Side-chain changes in a nanobody modelled against an HTH cro/C1-type protein

The target was an HTH cro/C1-type domain-containing protein, possibly represented here by a single domain. The site combined a helical surface with adjoining loops near the chain ends. The binder was a 120-residue nanobody (VHH), numbered sequentially along its chain rather than by an antibody scheme. All structures and binding outcomes were computed, and none was measured.

Target sequence: MANFNRLKVVLAEQQKTGKWLAEQIGKSNCTVSKWCSNSVQPDLKTLNDIANALNIDVKDLIVSSTNH

Starting nanobody sequence: QVQLQESGGGLVQAGGSLRLSCAASGSTDILYYTGWYRQAPGKQRELLASIMIDGVANYADSVKDRFTISRDNAKNTVYLQINSLKPEDTAVYYCNSLLLDSSGRYDDYWGQGTQVTVSS

In silico complex, binder last:
Amino acid sequence: MANFNRLKVVLAEQQKTGKWLAEQIGKSNCTVSKWCSNSVQPDLKTLNDIANALNIDVKDLIVSSTNH
Amino acid sequence: QVQLQESGGGLVQAGGSLRLSCAASGSTDILYYTGWYRQAPGKQRELLASIMIDGVANYADSVKDRFTISRDNAKNTVYLQINSLKPEDTAVYYCNSLLLDSSGRYDDYWGQGTQVTVSS
Repeated sequence: MANFNRLKVVLAEQQKTGKWLAEQIGKSNCTVSKWCSNSVQPDLKTLNDIANALNIDVKDLIVSSTNH
Repeated sequence: QVQLQESGGGLVQAGGSLRLSCAASGSTDILYYTGWYRQAPGKQRELLASIMIDGVANYADSVKDRFTISRDNAKNTVYLQINSLKPEDTAVYYCNSLLLDSSGRYDDYWGQGTQVTVSS
């Protein structure tokens, strides 16, 4: 698993559940749970869909190693 | 040292156009995410447009009819075409990018900014 996401953190910051997100983008609760645990990564199209559902910059879902 | 470099800013008359460019210096890492921002005096920095490596772009509503973001994969460069410029577009324009290195890690970089001044 080369890249990590911040989905779990972002959902918590916006006070949204994984279930809510699953409903918004037409995915299973299981799939979203795997993204939140970083055991499976969403592809680029799905990252854009998640960002649009949360009304955030897609960058906010991506872990980087440099200063903010 | 890796740095993002913006270019293409300057003074332009209202109604004119500029093309801003963003490229990494000191690195061949891929511009995985690139966002163009601007900050006018006394205002917060705002995201104008972003583009991912797959070419999917997003725009702020305030600029979506006048600004176009694009990428040239061969040059590893991202452009912002800014058309029908108005005096209220006057600001420092910043490039931000997540660079993807050969190990699969993302590094977040900001450029120093390029001034765009629109005269009436």

Initially, the binder's CDR1 and CDR2 loops lay against target residues including Leu44, Asn48 and Val58, while CDR3 met Lys59, Ile62, Ser64 and Ser65. Every change below was in the binder. Each mutant was built from and compared with the current lead, at first the starting design.

Combining p.Met52Phe in CDR2 with p.Asp107Tyr in CDR3 was predicted to diminish binding. Met52 had packed against target Val58, and Asp107 had hydrogen-bonded to target Ser65. Either aromatic ring might have fitted poorly, but the mutant could not be placed reliably, leaving its contacts unknown.

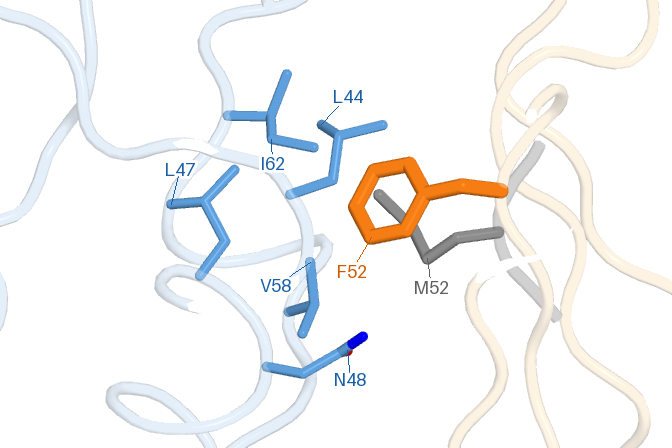
Binder p.Met52Phe near target Leu44, Asn48 and Val58, with the old side chain gray, the new one orange and target residues blue. These views use one predicted model apiece and draw its polar contacts as dashes; the text counts only contacts that most of the models share.

The CDR3 change p.Asp108Glu was predicted to be neutral and was not retained. The longer acid kept the salt bridge to target Lys59. Gains elsewhere, including a hydrogen bond from binder Tyr37 to Lys59, may have been offset by binder Tyr106 losing its packing on target Asn3 and Ser64 and its backbone-to-backbone bond with Ser65.

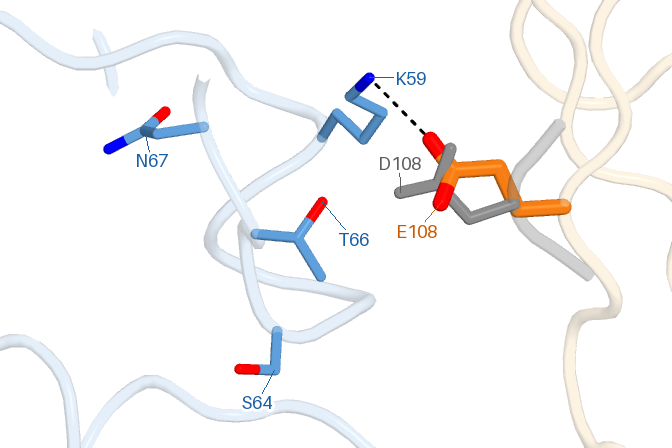
Binder p.Asp108Glu near target Lys59, Ser64 and Thr66.

With p.Arg105Asn in CDR3, the modelled interaction got weaker. Arg105 had only grazed target Asn3 and Ser65, and the mutant's position was uncertain, so the contacts did not explain the cost of a shorter, uncharged side chain.

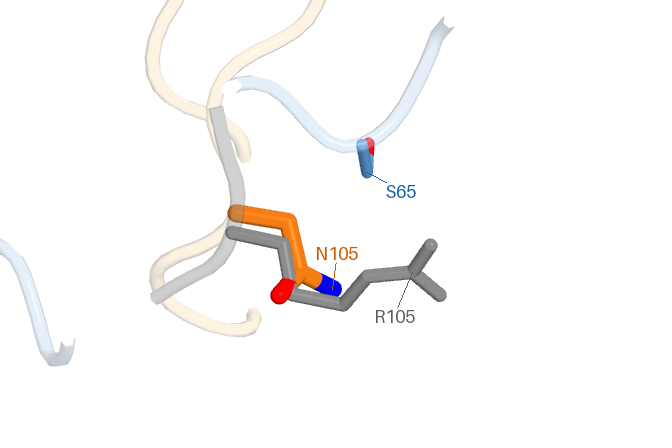
Binder p.Arg105Asn near target Ser65.

The CDR3 pair p.Leu98Asn and p.Arg105Lys was predicted to be deleterious, and no dependable binding mode emerged. Leu98 had rested on target Lys59 and Ile62, nonpolar packing that asparagine would probably replace poorly. Lysine preserved the charge at the peripheral position 105, but its effect could not be separated.

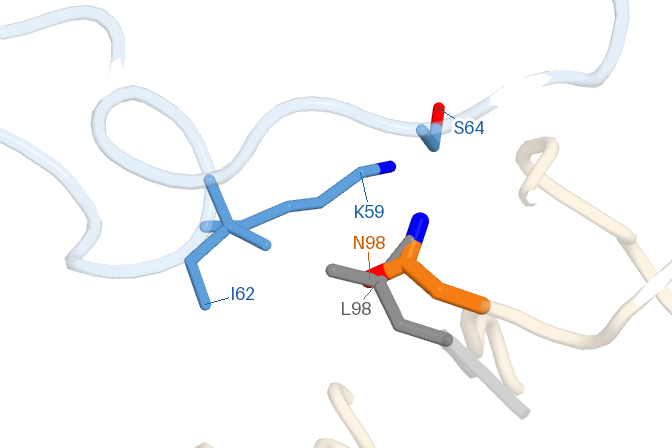
Binder p.Leu98Asn, overlaid on the earlier pose, near target Lys59, Ile62 and Ser64.

Together, p.Met52Leu in CDR2 and p.Tyr106Met in CDR3 were predicted to boost binding, and this mutant became the current lead. Leu52 kept the contact with target Val58 and also reached Leu44, plausibly a better fit between two aliphatic residues. Met106 gave up tyrosine's contact with target Asn3 but retained packing on Ile62 and Ser64 and the backbone bonds to Ser65. Neither change could be credited alone.

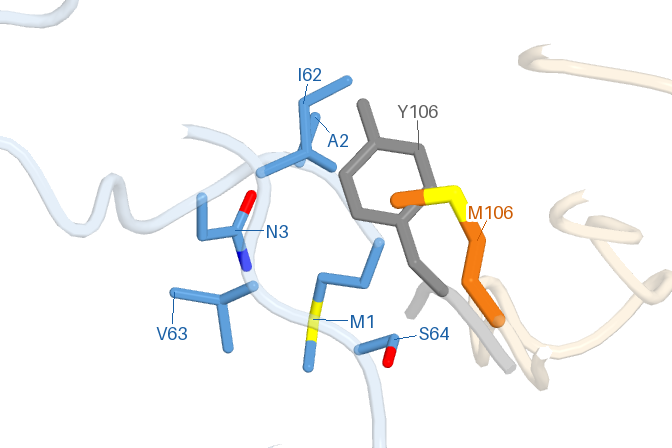
Binder p.Tyr106Met near target Asn3, Ile62 and Ser64.

The CDR2 change p.Val56Ile made the modelled interaction stronger and was carried forward. Valine had touched target Asn48, whereas isoleucine, one carbon larger, also reached Lys45. The added packing apparently outweighed a lost hydrogen bond between binder Asn58 and target Asn52.

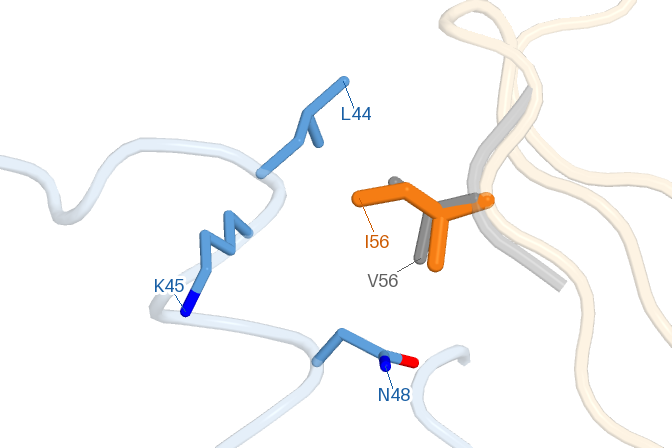
Binder p.Val56Ile near target Leu44, Lys45 and Asn48.

Introducing p.Leu98Gln and p.Leu100Phe into CDR3 was predicted to diminish binding sharply, leaving the complex poorly defined. Leu100 had made no consistent target contact. Suspicion therefore fell on a second polar replacement of Leu98, beside target Lys59 and Ile62, although the phenylalanine could also have disturbed the loop.

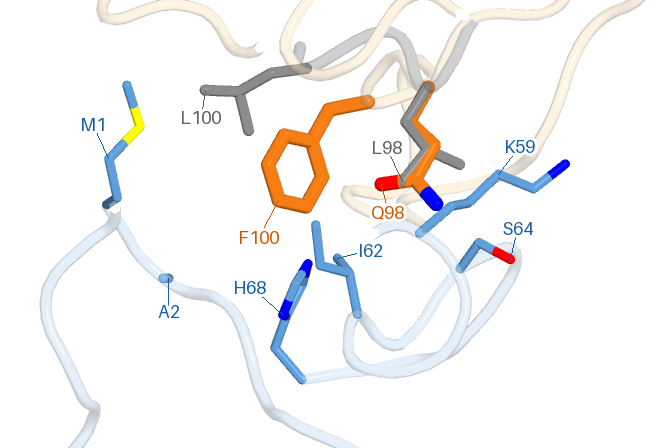
Binder p.Leu98Gln and p.Leu100Phe, overlaid on the earlier pose, near target Lys59, Ile62 and Ser64.

A mutant with p.Tyr33Trp in CDR1 and p.Asp108Glu in CDR3 was predicted to bind more strongly and became the current lead. Trp33 lost tyrosine's hydrogen bond to target Asp57 but packed its broader ring on Asp57, Val58 and Lys59. Glu108 kept the Lys59 salt bridge and added packing and a hydrogen bond with target Thr66. The binder's framework Tyr37 switched its hydrogen bond from Asp57 to Lys59, while its Tyr32 and Met106 gained contact with target Phe4. The earlier neutral prediction for p.Asp108Glu pointed toward tryptophan or the combination, but came from a different background.

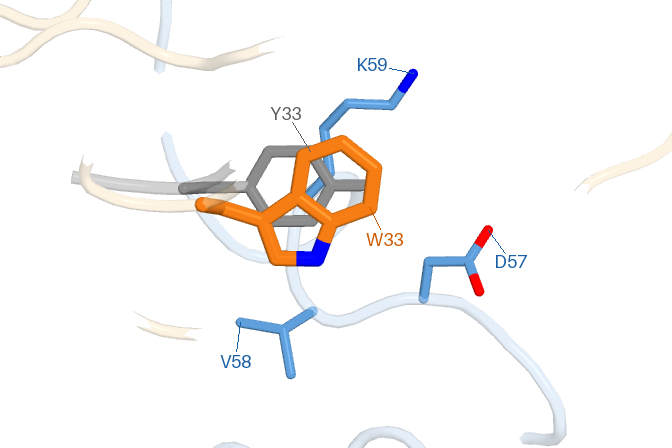
Binder p.Tyr33Trp near target Asp57, Val58 and Lys59.

The CDR2 reversion p.Leu52Met was predicted to be strongly deleterious. In this lead Leu52 packed on target Val58, while methionine touched Leu44 and Asn48 as well, so lost contacts were not the explanation. Leucine's compact, less flexible shape may simply have fitted better.

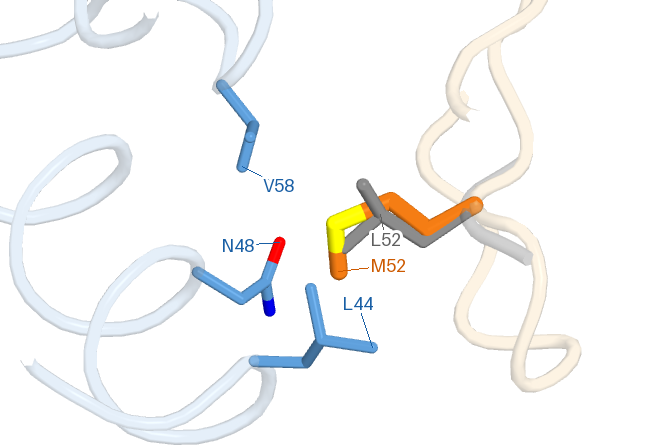
Binder p.Leu52Met near target Leu44, Asn48 and Val58.

After p.Glu108Gln in CDR3, the modelled interaction got much weaker and the binder had no reliable placement. Glutamine has nearly the shape of glutamate and could in principle still bond to target Thr66, but it cannot form a salt bridge with Lys59. This implicated the negative charge.

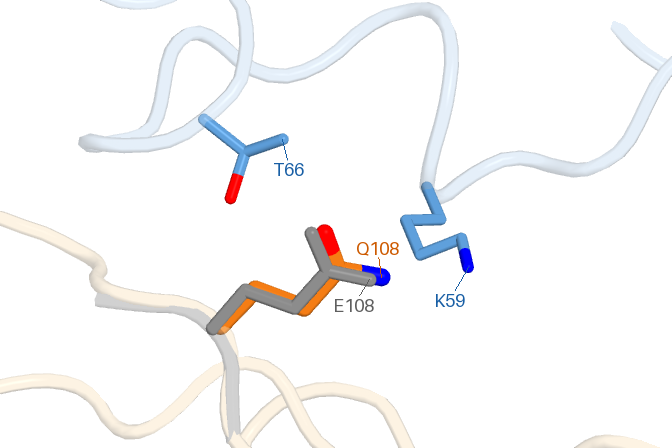
Binder p.Glu108Gln, overlaid on the earlier pose, near target Lys59 and Thr66.

Pairing p.Asp54Phe in CDR2 with p.Asp107His in CDR3 was predicted to diminish binding greatly. Asp54 had lain against target Leu44, and Asp107 had packed on and hydrogen-bonded to target Ser65. Phenylalanine might seem a natural partner for leucine, but no trustworthy arrangement was obtained, and either ring could have been responsible.

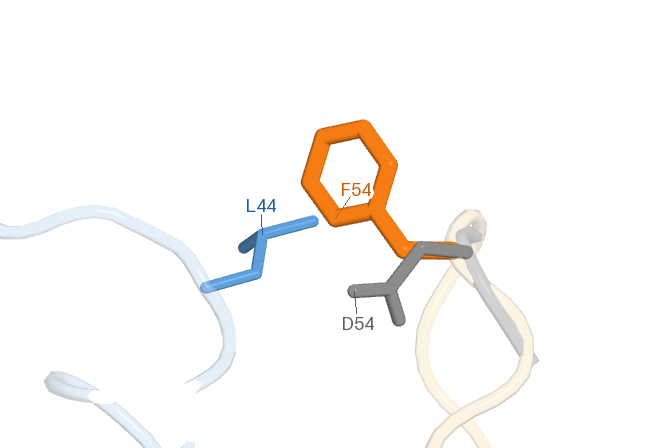
Binder p.Asp54Phe, overlaid on the earlier pose, near target Leu44.

The changes p.Ile53Pro in CDR2 and p.Met106Ile in CDR3 gave a weaker modelled interaction. Pro53 packed on target Leu44, which Ile53 had only brushed, and Ile106 preserved methionine's contacts with target Phe4, Ile62, Ser64 and Ser65. However, binder Tyr32 lost Leu44 and binder Tyr37 lost its bond to target Lys59, suggesting that the more constrained residues had shifted the interface.

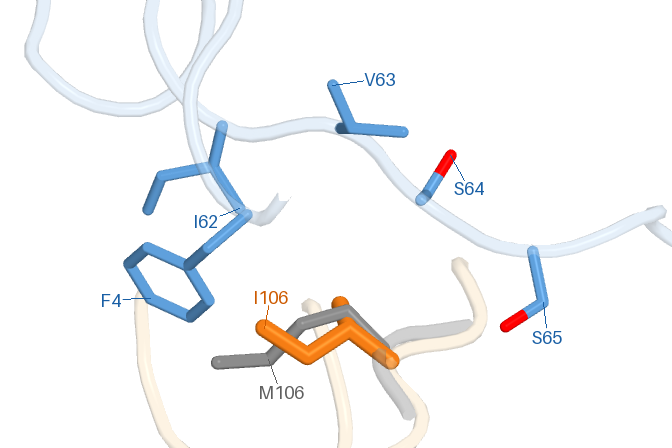
Binder p.Met106Ile near target Phe4, Ile62, Ser64 and Ser65.

On its own, p.Leu52Phe in CDR2 was predicted to be highly deleterious, and the mutant's placement was uncertain. Phenylalanine is also hydrophobic, so its rigid bulk was the likelier obstacle where leucine had met target Val58.

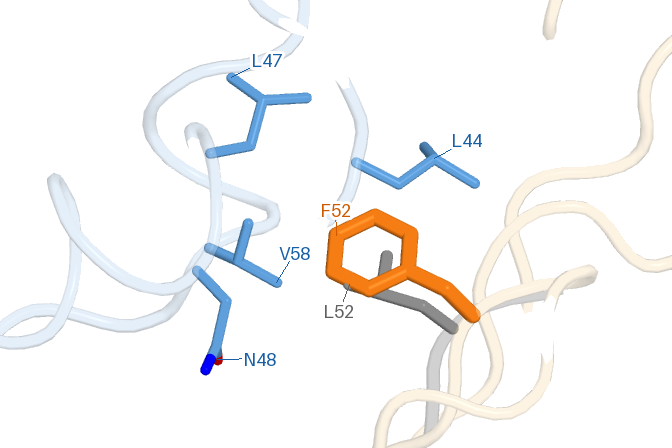
Binder p.Leu52Phe near target Leu44, Asn48 and Val58.

With p.Leu52Tyr, the modelled interaction was likewise far weaker and lacked a well-defined geometry. Adding a hydroxyl offered no rescue, consistent with limited room for a ring beside target Val58.

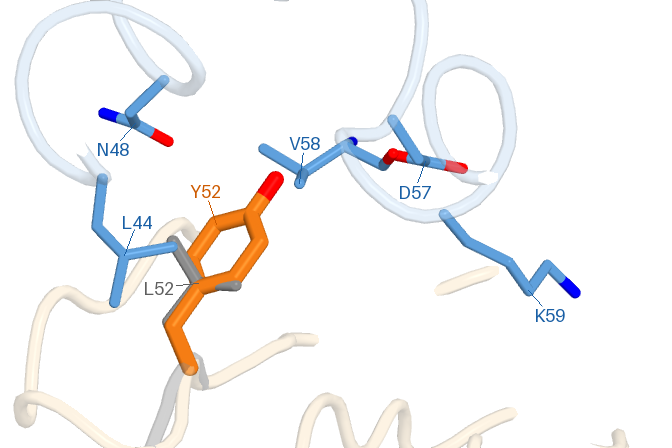
Binder p.Leu52Tyr, overlaid on the earlier pose, near target Leu44, Asn48 and Val58.

The combination of p.Asp54Trp in CDR2 and p.Met106Glu in CDR3 was predicted to diminish binding severely, and its contacts could not be established. Tryptophan may have crowded target Leu44, where aspartate had sat. Alternatively, or in addition, glutamate put a charge where methionine had packed on the nonpolar target residues Phe4 and Ile62.

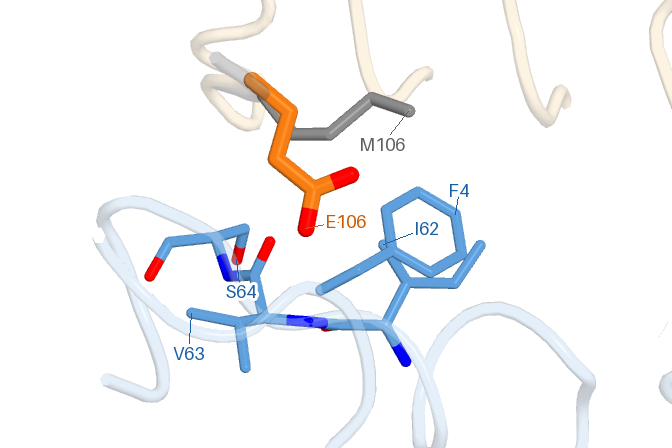
Binder p.Met106Glu, overlaid on the earlier pose, near target Phe4, Ile62 and Ser64.

The CDR2 change p.Asn58Gln was predicted to be markedly deleterious. The longer amide kept the hydrogen bond to target Asn48 and added one to Asn52, and binder Ile56 gained contact with target Leu44. Binder Tyr37, however, lost its bond to target Lys59. That loss may have mattered, although the contacts did not readily explain so large a decline.

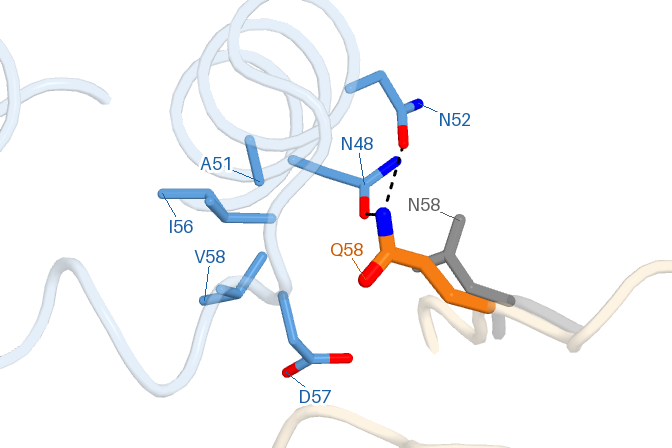
Binder p.Asn58Gln near target Asn48, Asn52 and Val58.

Making p.Leu52His and p.Ile56Ser together in CDR2 left the modelled interaction much weaker, with no convincing binding mode. Polar residues replaced both the leucine on target Val58 and the isoleucine on Lys45 and Asn48, probably sacrificing nonpolar packing at one or both positions.

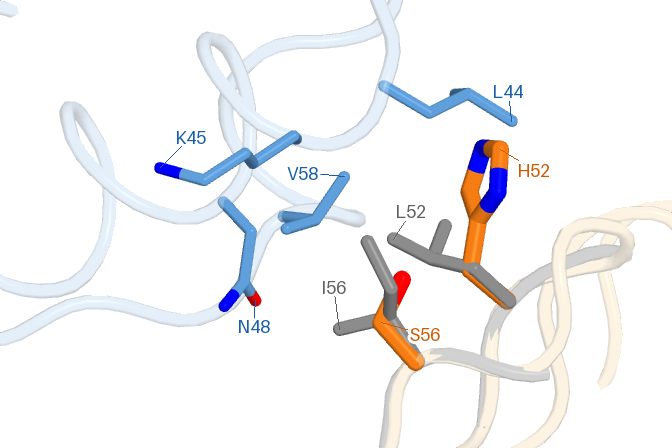
Binder p.Leu52His and p.Ile56Ser, overlaid on the earlier pose, near target Leu44, Lys45, Asn48 and Val58.

The CDR3 pair p.Asp107His and p.Glu108Gln was predicted to diminish binding steeply and could not be positioned reliably. It removed the acids that had engaged target Ser65, Lys59 and Thr66. Because p.Glu108Gln alone had a similar predicted effect, little could be learned about histidine.

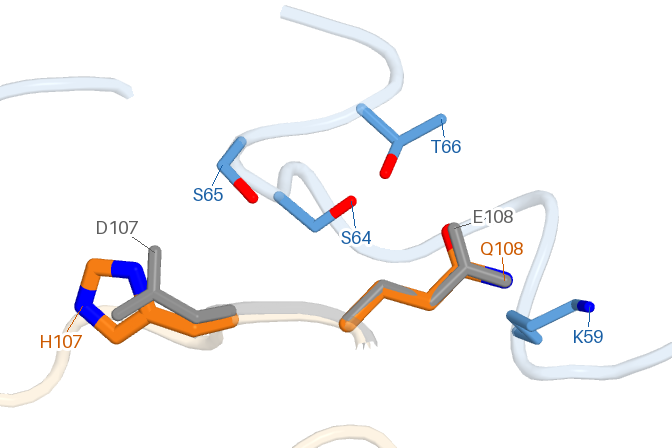
Binder p.Asp107His and p.Glu108Gln, overlaid on the earlier pose, near target Lys59, Ser65 and Thr66.

The CDR3 change p.Asp107Gln was predicted to be beneficial and was retained. Glutamine still packed on target Ser65 but lacked aspartate's hydrogen bond, so the contacts did not account for the gain. Removing a negative charge next to binder Glu108 may have helped.

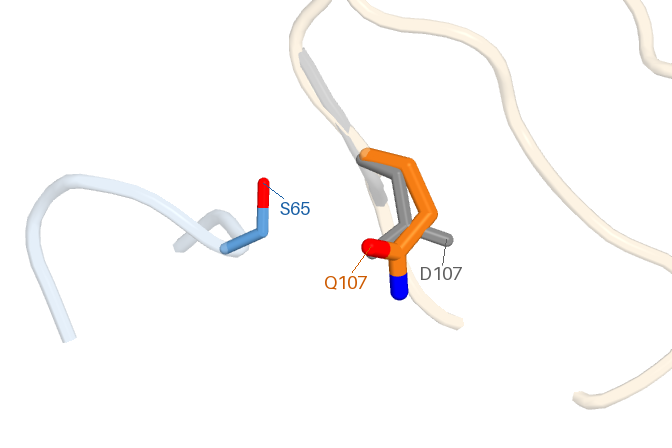
Binder p.Asp107Gln near target Ser65.

This mutant was the best design overall, carrying p.Tyr33Trp, p.Met52Leu, p.Val56Ile, p.Tyr106Met, p.Asp107Gln and p.Asp108Glu. Its interface was modelled with confidence, and its predicted binding was far stronger than that of the starting design.

Final nanobody sequence: QVQLQESGGGLVQAGGSLRLSCAASGSTDILYWTGWYRQAPGKQRELLASILIDGIANYADSVKDRFTISRDNAKNTVYLQINSLKPEDTAVYYCNSLLLDSSGRMQEYWGQGTQVTVSS

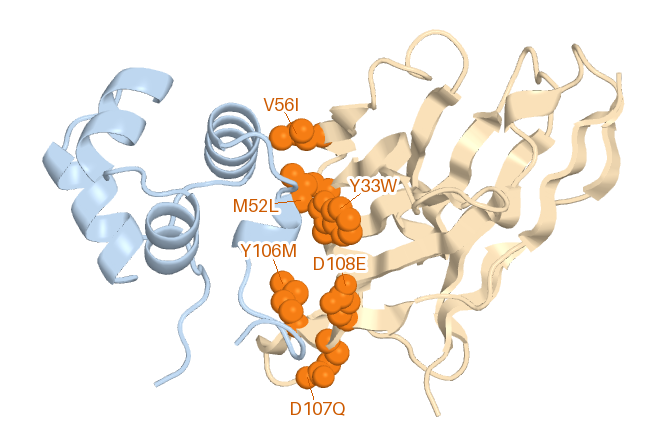
The final complex, with the target pale blue, the binder pale orange and side chains differing from the start as orange spheres.

For this target, the predictions favored surrounding its Lys59 with an acid at binder position 108, hydrogen bonds from Tyr37 and Asn96, and packing from Trp33 and Leu98. Against the target's Leu44, Lys45, Asn48 and Val58, they favored branched aliphatic residues, namely Leu52 and Ile56, with the short amide of binder Asn58 bonding to Asn48. Along the target's Ile62, Ser64 and Ser65, the preferred design placed nonpolar Met106, bonded backbone to backbone with Ser65, and neutral Gln107, while binder Tyr32 covered target Phe4, Leu44 and Ile62.

The predictions argued most directly against neutralizing binder position 108, placing an aromatic ring or methionine at 52, lengthening Asn58, or replacing Arg105 with asparagine. Polar residues at 56 or 98, rings at 54 or 107, proline at 53 and glutamate or isoleucine at 106 appeared only in unfavorable pairs, so those warnings were less certain. Shape and charge seemed to matter more than added contacts, which several times accompanied weaker predicted binding.